# Substitutions in a nanobody designed against a Faecalibacterium transcriptional regulator

Target, a predicted transcriptional regulator from Faecalibacterium (possibly a single domain): MIATTRCKGGREQVREYLIEAREKAGLTQQDVANRIGISRQYYQMVETGERQKRMDLSLAGGLSVVLNIPIAEIVQRESAAQESERQEGGAHDAET

Starting nanobody: EVQLVESGGGLVQAGGSLRLSCVASGISISNDVLAWYRQPPGNERDWVATINDGRKNYADSVKGRFTVSRDNAKNTLYLQMNSLEPEDTATYYCWDFSPIIWGQGTLVTVSS

The predicted pose of the binder on its target:
């Protein structure tokens, strides 16, 4: 009786570059969340790709500062992810 | 034009207190995530505190000594710094997450 939840989950793209930068900085997800002013659970979903599928510019700027990632790298990675999503045509979408 | 202007820095002896202000112009800060950062001489900029609505988060090194607050009517962010230590010597910056701007900084020097 699941309202297509499993199909939606199949399109998430894990943001490995955030995870790697956070671990290199020695920060937990809670540490990053505290610094950018959101909940740990929301930040976890940003890392898994479940939230911010099109990343807000303000979040990108904040993550660049907190995680010491060049903003150009964030833009490049996010643009590539959006291009891949567009080319797959929403492979898990219903035929509607 | 959007600006953040910090003030209230100065020279203070260890154990003393200072209150920093950050006045915003060109935007309202009432719905923004705001933060204080500091840059000790010769070092990288470090996070100090973040305020989002009523939630306040602090770096471990300042927890219990510093308090972040906001006065929406004055469009001003504050940092109350108590029990200051020489290690608190830094230029203090305020930061607005959206639209992602920094102030010019205010210098705090804590002498032994």
């Amino acid at each position: 009786m699941i309202a297509t939840t499993r199909c939606k989950g199949g399109r998430e793209q894990v943001r490995e570059y955030l995870i790697e930068a956070r671990e290199k900085a020695g920060l937990t997800q809670q540490d990053v969340a505290n610094r950018i002013g959101i909940s740990r659970q929301y930040y976890q979903m940003v890392e898994t790709g479940e939230r911010q599928k099109r990343m807000d510019l303000s979040l990108a700027g904040g993550l660049s500062v907190v995680l010491n990632i060049p903003i150009a790298e964030i833009v490049q990675r996010e643009s590539a992810a959006q291009e891949s999503e567009r080319q797959e045509g929403g492979a898990h979408d219903a035929e509607t | 034009e959007v600006q953040l202007v910090e003030s209230g820095g100065g020279l203070v002896q260890a154990g003393g207190s200072l209150r920093l202000s950050c006045v915003a112009s060109g935007i309202s800060i009432s719905n923004d995530v705001l933060a204080w950062y500091r840059q000790p001489p010769g070092n990288e900029r470090d996070w100090v505190a973040t305020i989002n609505d009523g939630r306040k988060n602090y770096a471990d090194s300042v927890k219990g000594r510093f308090t972040v607050s906001r006065d929406n009517a004055k469009n001003t962010l504050y940092l109350q710094m108590n029990s200051l230590e020489p290690e608190d010597t830094a230029t203090y910056y305020c930061w607005d997450f959206s639209p992602i701007i920094w102030g010019q900084g205010t210098l705090v020097t804590v002498s032994s």

The site comprises a helix end (target N34, R35 and I36), the following loop (target G37, I38 and S39) and a second helical surface (target S58, G61, G62, V65 and V66). Numbering is sequential along each chain rather than by an antibody scheme, and residues not labelled as the target's belong to the binder.

In the starting design, CDR2 residues T50, N52 and N57 and framework W47 meet the helix end and loop. CDR3 residues W95, F97 and I100 and framework Y37 and W102 cover the second surface.

All structures and effects come from comparing computed models, and none is measured. Each candidate is built on and compared with the current lead, initially the starting design.

## N52Q and S98Y

N52 in CDR2 lies against target G37 and hydrogen-bonds to its backbone, while S98 in CDR3 grazes target S58. In the N52Q/S98Y variant, the predicted hold on the target is much weaker. No reliable binding arrangement emerges. The longer glutamine may overshoot its backbone partner, or tyrosine may be too bulky.

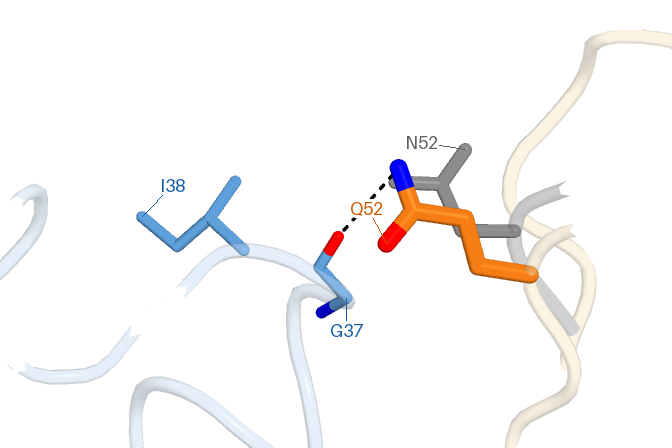
N52Q near target G37 and I38, with the old side chain gray, the new one orange and target residues blue. Throughout, dashed lines are the polar contacts of just the one model drawn; a bond that most other predictions lack is treated as absent in the text.

## V33Y and F97M

V33 in CDR1 only brushes target I36 and G37, and F97 in CDR3 rests on target I36 and G62. The V33Y/F97M variant is predicted to leave the binder less able to bind. Y33 contacts target I36 and G37 and hydrogen-bonds to their backbone. M97 touches target S58 and G62 but loses target I36, possibly because the tyrosine takes that space.

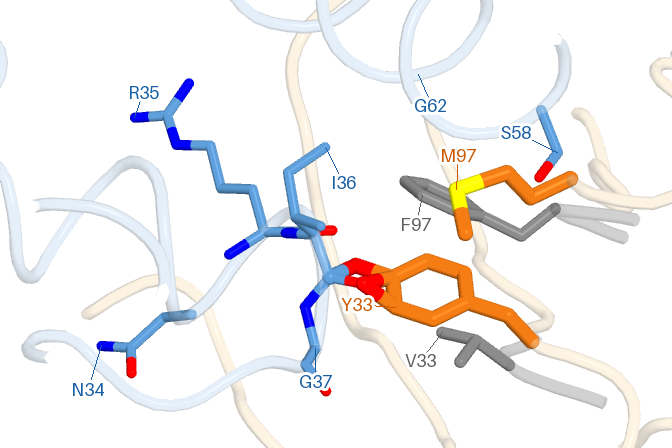
V33Y and F97M beside target I36, G37, S58 and G62.

## T50I and N52T

T50 and N52, both in CDR2, hydrogen-bond to the backbone of target R35 and G37, respectively. With T50I and N52T, the binder is expected to bind far less tightly. The model cannot place it with confidence. Isoleucine lacks a hydroxyl and threonine is shorter than asparagine, so both bonds may be lost.

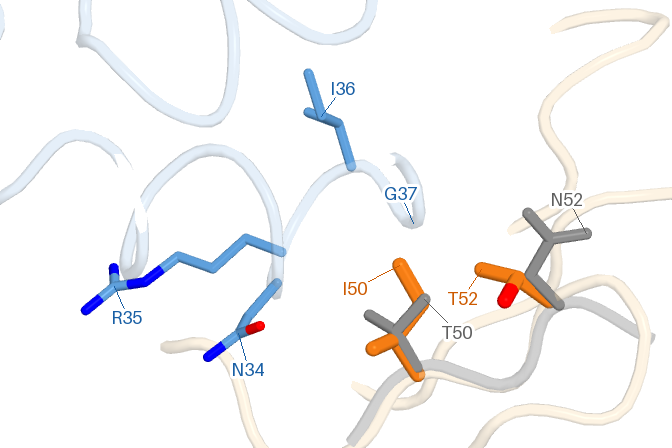
T50I and N52T, laid onto the earlier pose, near target R35 and G37.

## D53G and N57S

In CDR2, D53 has no consistent target contact and N57 lies against target N34. Predicted binding under D53G and N57S is improved, and this candidate becomes the current lead. S57 keeps the contact and adds a hydrogen bond to the backbone of target N34, while S98 settles against target S58. A short hydroxyl side chain plausibly suits the exposed backbone at a helix end. G53 stays off the target but may contribute by letting the loop bend.

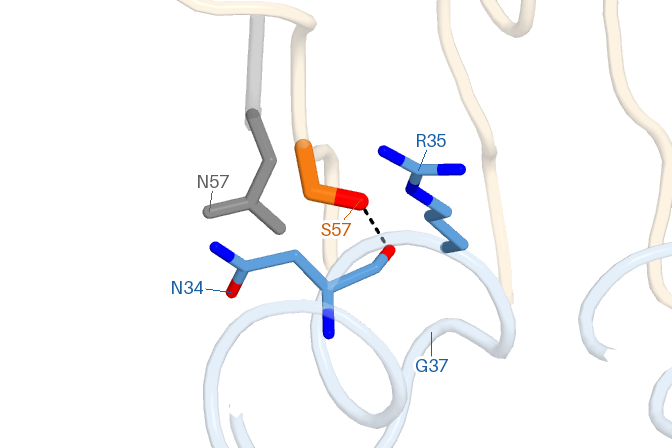
N57S beside target N34, R35 and G37.

## N52D and F97G

N52 bonds to the backbone of target G37, and F97 now spans target I36, S58 and G62. If the binder acquires N52D and F97G, the modelled complex is much less stable. It has no dependable pose. Aspartate cannot ordinarily donate a hydrogen bond as asparagine does, and glycine probably leaves a gap between the target helices.

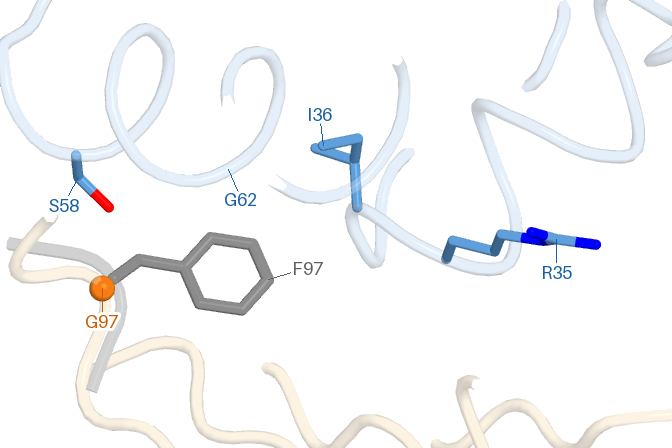
F97G, laid onto the earlier pose, facing target I36, S58 and G62.

## T50V and S57A

T50 and S57 contact target R35 and N34, respectively, each with a hydrogen bond to the backbone. In the T50V/S57A variant, the computed hold on the target is far weaker. No convincing complex forms. Both substitutions remove a hydroxyl with little change in size, suggesting that at least one of these bonds matters.

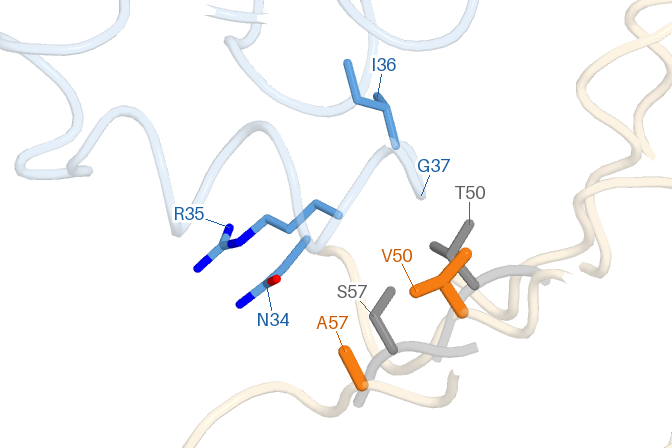
T50V and S57A near target N34 and R35.

## T50Y and R55T

T50 bonds to target R35, and in the current lead R55 of CDR2 lies along target G37, I38 and S39. The T50Y/R55T variant is predicted to leave the binder much less able to bind. Its placement is uncertain. Tyrosine is probably too large for the threonine's niche, and T55 may be too short to cover the target loop.

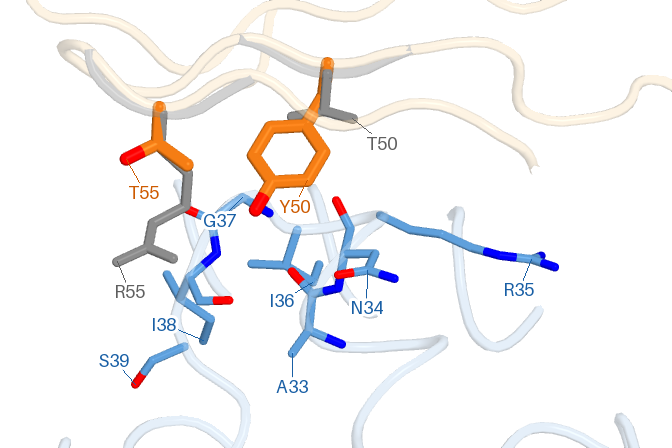
T50Y and R55T, laid onto the earlier pose, beside target R35, G37, I38 and S39.

## T50G and F97W

T50 holds the backbone of target R35, while F97 covers target I36, S58 and G62. With T50G and F97W, the binder is expected to bind much less tightly. The model finds no trustworthy orientation. Glycine cannot supply the side-chain hydrogen bond, and the larger tryptophan ring may crowd the helices.

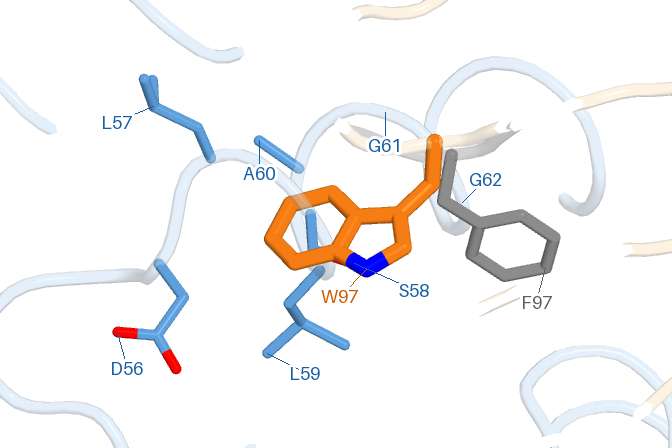
F97W, laid onto the earlier pose, near target S58, L59 and G62.

## N52M and R55K

N52 and R55 both meet target G37, and R55 continues along target I38 and S39. Predicted binding under N52M and R55K is severely impaired. The binder has no well-defined position. Methionine gives up the amide that bonds to the backbone, and lysine keeps the charge but lacks arginine's flat end group. Either could be responsible.

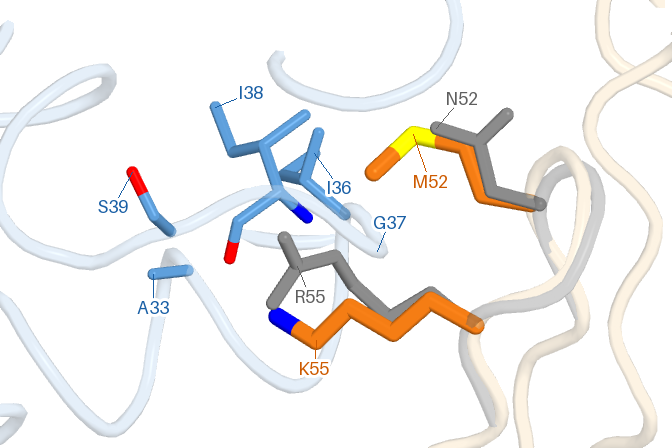
N52M and R55K, laid onto the earlier pose, beside target G37, I38 and S39.

## R55Q and W95K

R55 covers the target loop, and W95 in CDR3 lies over target G61, G62 and V65. With R55Q and W95K introduced, the modelled complex is far less stable. No reliable pose results. Lysine likely suits this nonpolar patch poorly compared with a broad ring, and glutamine shortens the reach along the loop.

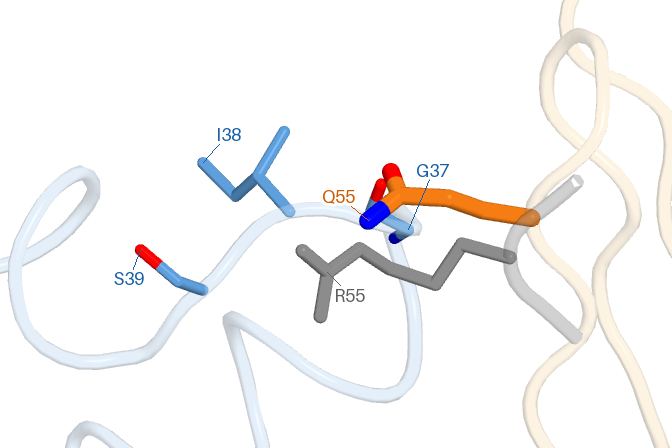
R55Q near target G37, I38 and S39.

## S57G and S98N

S57 hydrogen-bonds to the backbone of target N34, and S98 touches target S58. In the S57G/S98N variant, the predicted hold on the target is much weaker. N98 maintains its contact, whereas G57 scarcely reaches target N34. The missing hydrogen bond, perhaps with added loop flexibility, is the likelier cause.

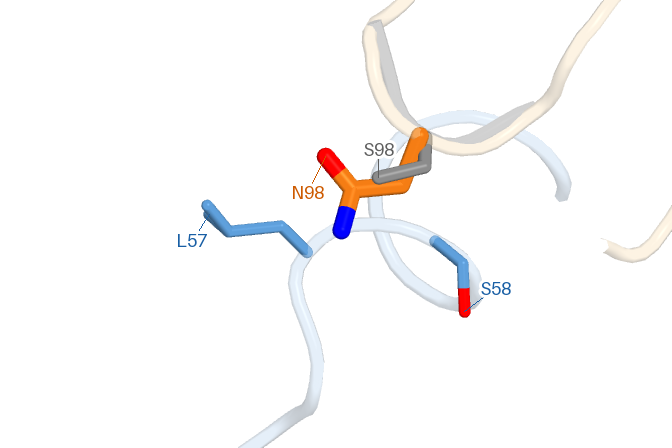
S98N beside target L57 and S58.

## T50N and S98G

T50 sits against target R35 and bonds to its backbone, while S98 meets target S58. The T50N/S98G variant is predicted to leave the binder far less able to bind. The model does not settle on a credible complex. Asparagine can donate hydrogen bonds, so threonine's shape may matter as well, although G98 also removes a contacting side chain.

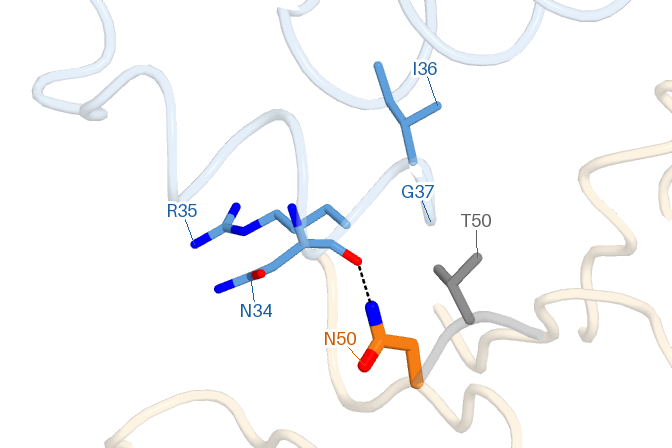
T50N near target N34, R35, I36 and G37.

## S57T and F97W

S57 bonds to target N34, and F97 contacts target I36, S58 and G62. With S57T and F97W, the binder is expected to bind less tightly. T57 keeps the hydrogen bond, and W97 keeps its contacts and adds target L59, so the contacts do not explain the decline. Because W97 is compatible with a defined pose here, T50G probably caused more of the disruption in their earlier pairing.

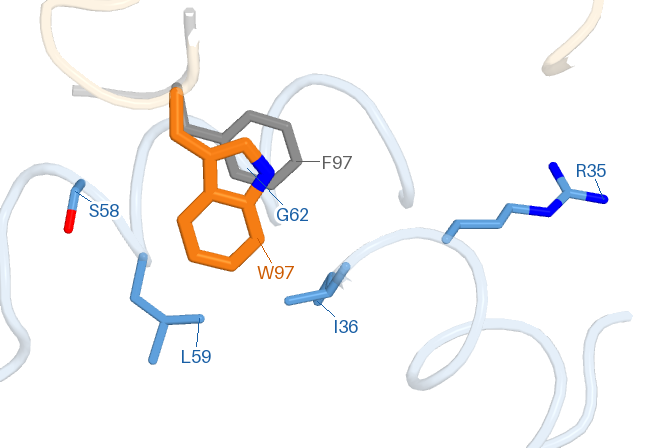
F97W against target I36, S58, L59 and G62.

## S57N and F97Y

S57 supplies the bond to target N34, while F97 presents a nonpolar ring to target I36, S58 and G62. Predicted binding under S57N and F97Y is strongly impaired. N57 still touches target N34 but without the bond. Y97 bonds to the backbone of target R35, and I100 gains target S58. However, Y97 and S98 lose target S58, and R55 leaves target G37 and I38. The new bond appears not to offset these losses.

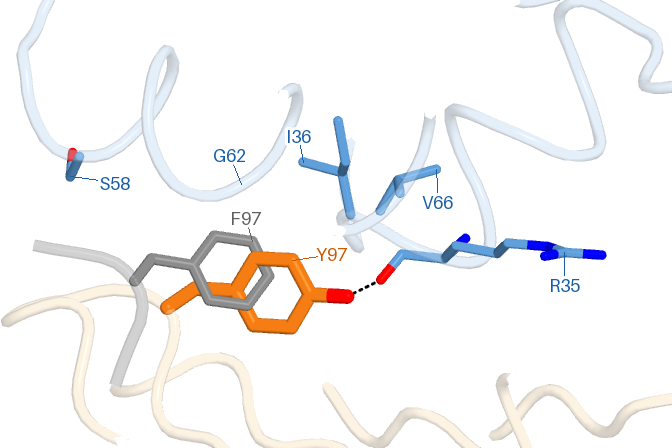
F97Y among target R35, I36, S58 and G62.

## N52D and F97R

N52 bonds to target G37, and F97 bridges the two target helices. If the binder acquires N52D and F97R, the modelled complex is less stable. The pose shifts, and D52 only grazes target G37. R97 bonds to the backbone of target I36 and, through its own backbone, to target S58. R55 trades target G37 and I38 for a bond to target N34, which W47 no longer touches. These new polar contacts seem not to replace the original fit.

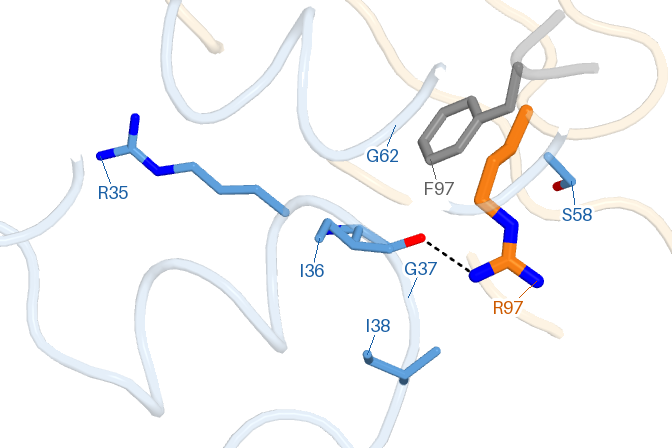
F97R near target I36, G37, S58 and G62.

## F97M and S98N

F97 lies on target I36, S58 and G62, with S98 beside it on target S58. In the F97M/S98N variant, the predicted hold on the target is stronger, and this candidate becomes the current lead. Both new residues touch the same partners as before, so contacts alone do not explain the gain. Flexible methionine may fit the helices more closely. Neither substitution is isolated, but their earlier setbacks now seem more attributable to the accompanying V33Y and S57G.

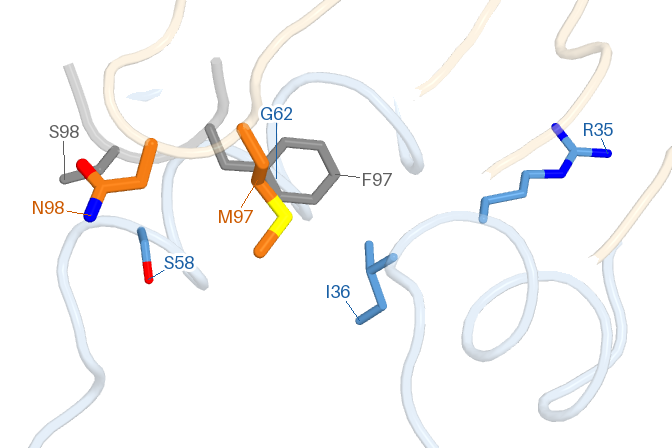
F97M and S98N against target I36, S58 and G62.

## R55N and S57G

R55 runs along target G37, I38 and S39, and S57 bonds to target N34. The R55N/S57G variant is predicted to leave the binder much less able to bind. Neither new residue keeps a consistent contact, and M97 loses target S58, although Y37 regains target V65. Both side chains are probably too short to hold this edge of the site.

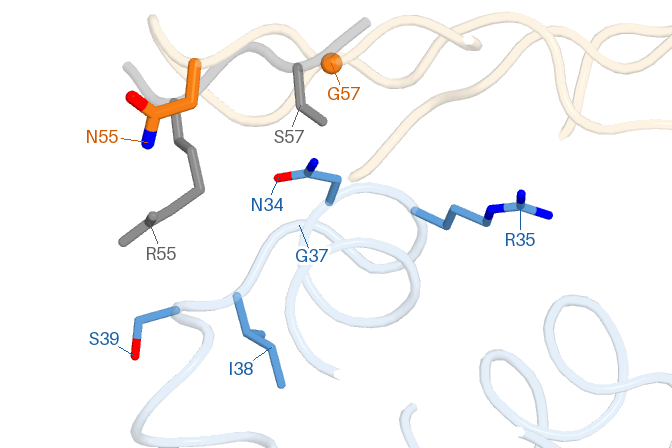
R55N and S57G near target N34, G37, I38 and S39.

## R55I and S57T

R55 contacts the target loop and S57 the backbone of target N34. With R55I and S57T, the binder is expected to bind less tightly. T57 preserves the hydrogen bond and Y37 meets target V65, but I55 makes no lasting contact. Lost loop coverage is a plausible cause, and the retained bond may explain why the decline is smaller than with R55N/S57G.

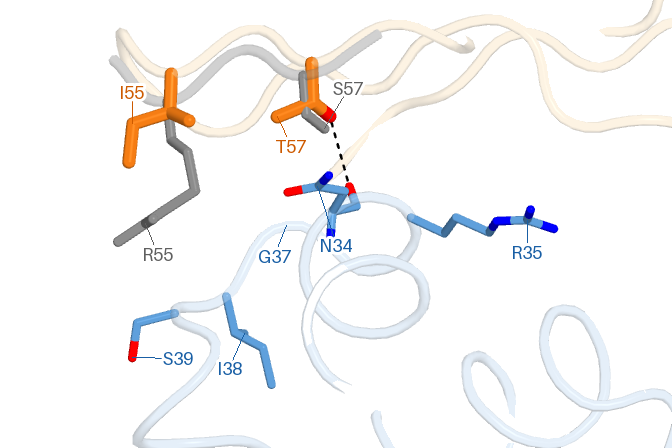
R55I and S57T beside target N34, G37, I38 and S39.

## T50Y and R55H

T50 bonds to target R35, and R55 covers target G37, I38 and S39. Predicted binding under T50Y and R55H is greatly impaired. The binder adopts a different pose, with Y50 on target G62, V65 and V66. H55 contacts target R35, I36 and G37, bonding to the backbone of the first and last. The rearrangement again suggests that tyrosine does not fit the original position of T50.

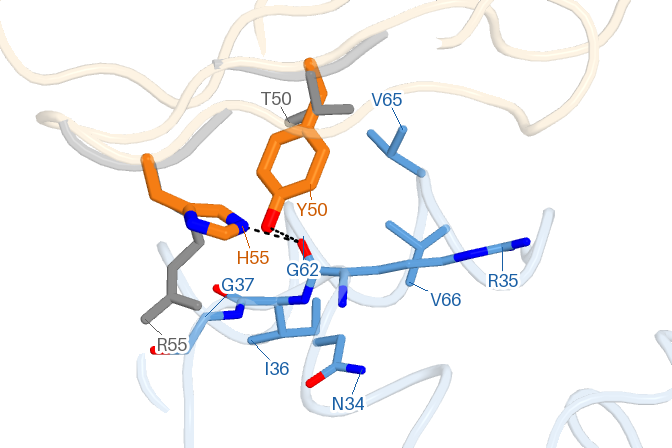
T50Y and R55H, with the old binder laid onto the new pose, near target R35, G37, G62, V65 and V66.

## The final design

The best design carries D53G, N57S, F97M and S98N. It is predicted to bind far better than the starting nanobody, with moderate confidence in the modelled interface.

Final sequence: EVQLVESGGGLVQAGGSLRLSCVASGISISNDVLAWYRQPPGNERDWVATINGGRKSYADSVKGRFTVSRDNAKNTLYLQMNSLEPEDTATYYCWDMNPIIWGQGTLVTVSS

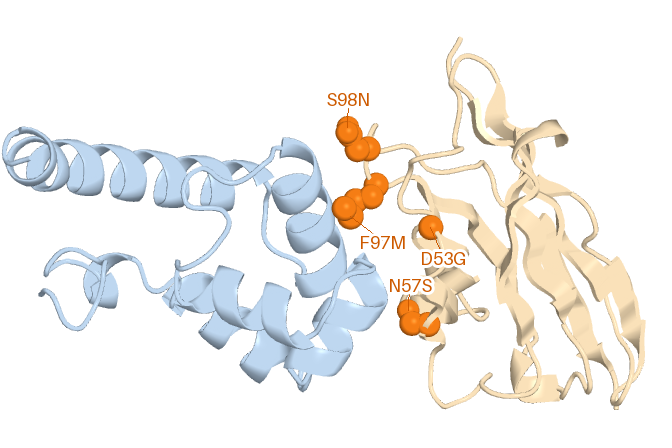
The final complex, with the target pale blue, the binder pale orange and side chains that differ from the start as orange spheres.

## What this target wants from a binder

The predictions favor compact polar side chains in CDR2 that bond to the target backbone: T50 to target R35, N52 to target G37 and S57 to target N34. They also favor the long R55 along the target loop, with W47 resting on target N34 and R35. Every candidate that replaces T50, N52 or R55 fares worse, though always with two substitutions made together.

On the second surface, the models favor broad nonpolar cover from W95, I100 and W102 over target G61, G62 and V65. Flexible, nonpolar M97 bridges target I36, S58 and G62, paired with N98 on target S58.

The predictions argue against removing the hydroxyl at 50 or 57, enlarging 50 or shortening 55. Candidates with a charge at 95, or with glycine, arginine or a larger ring at 97, also fall behind. Extra hydrogen bonds bring no predicted benefit in candidates that also lose existing contacts.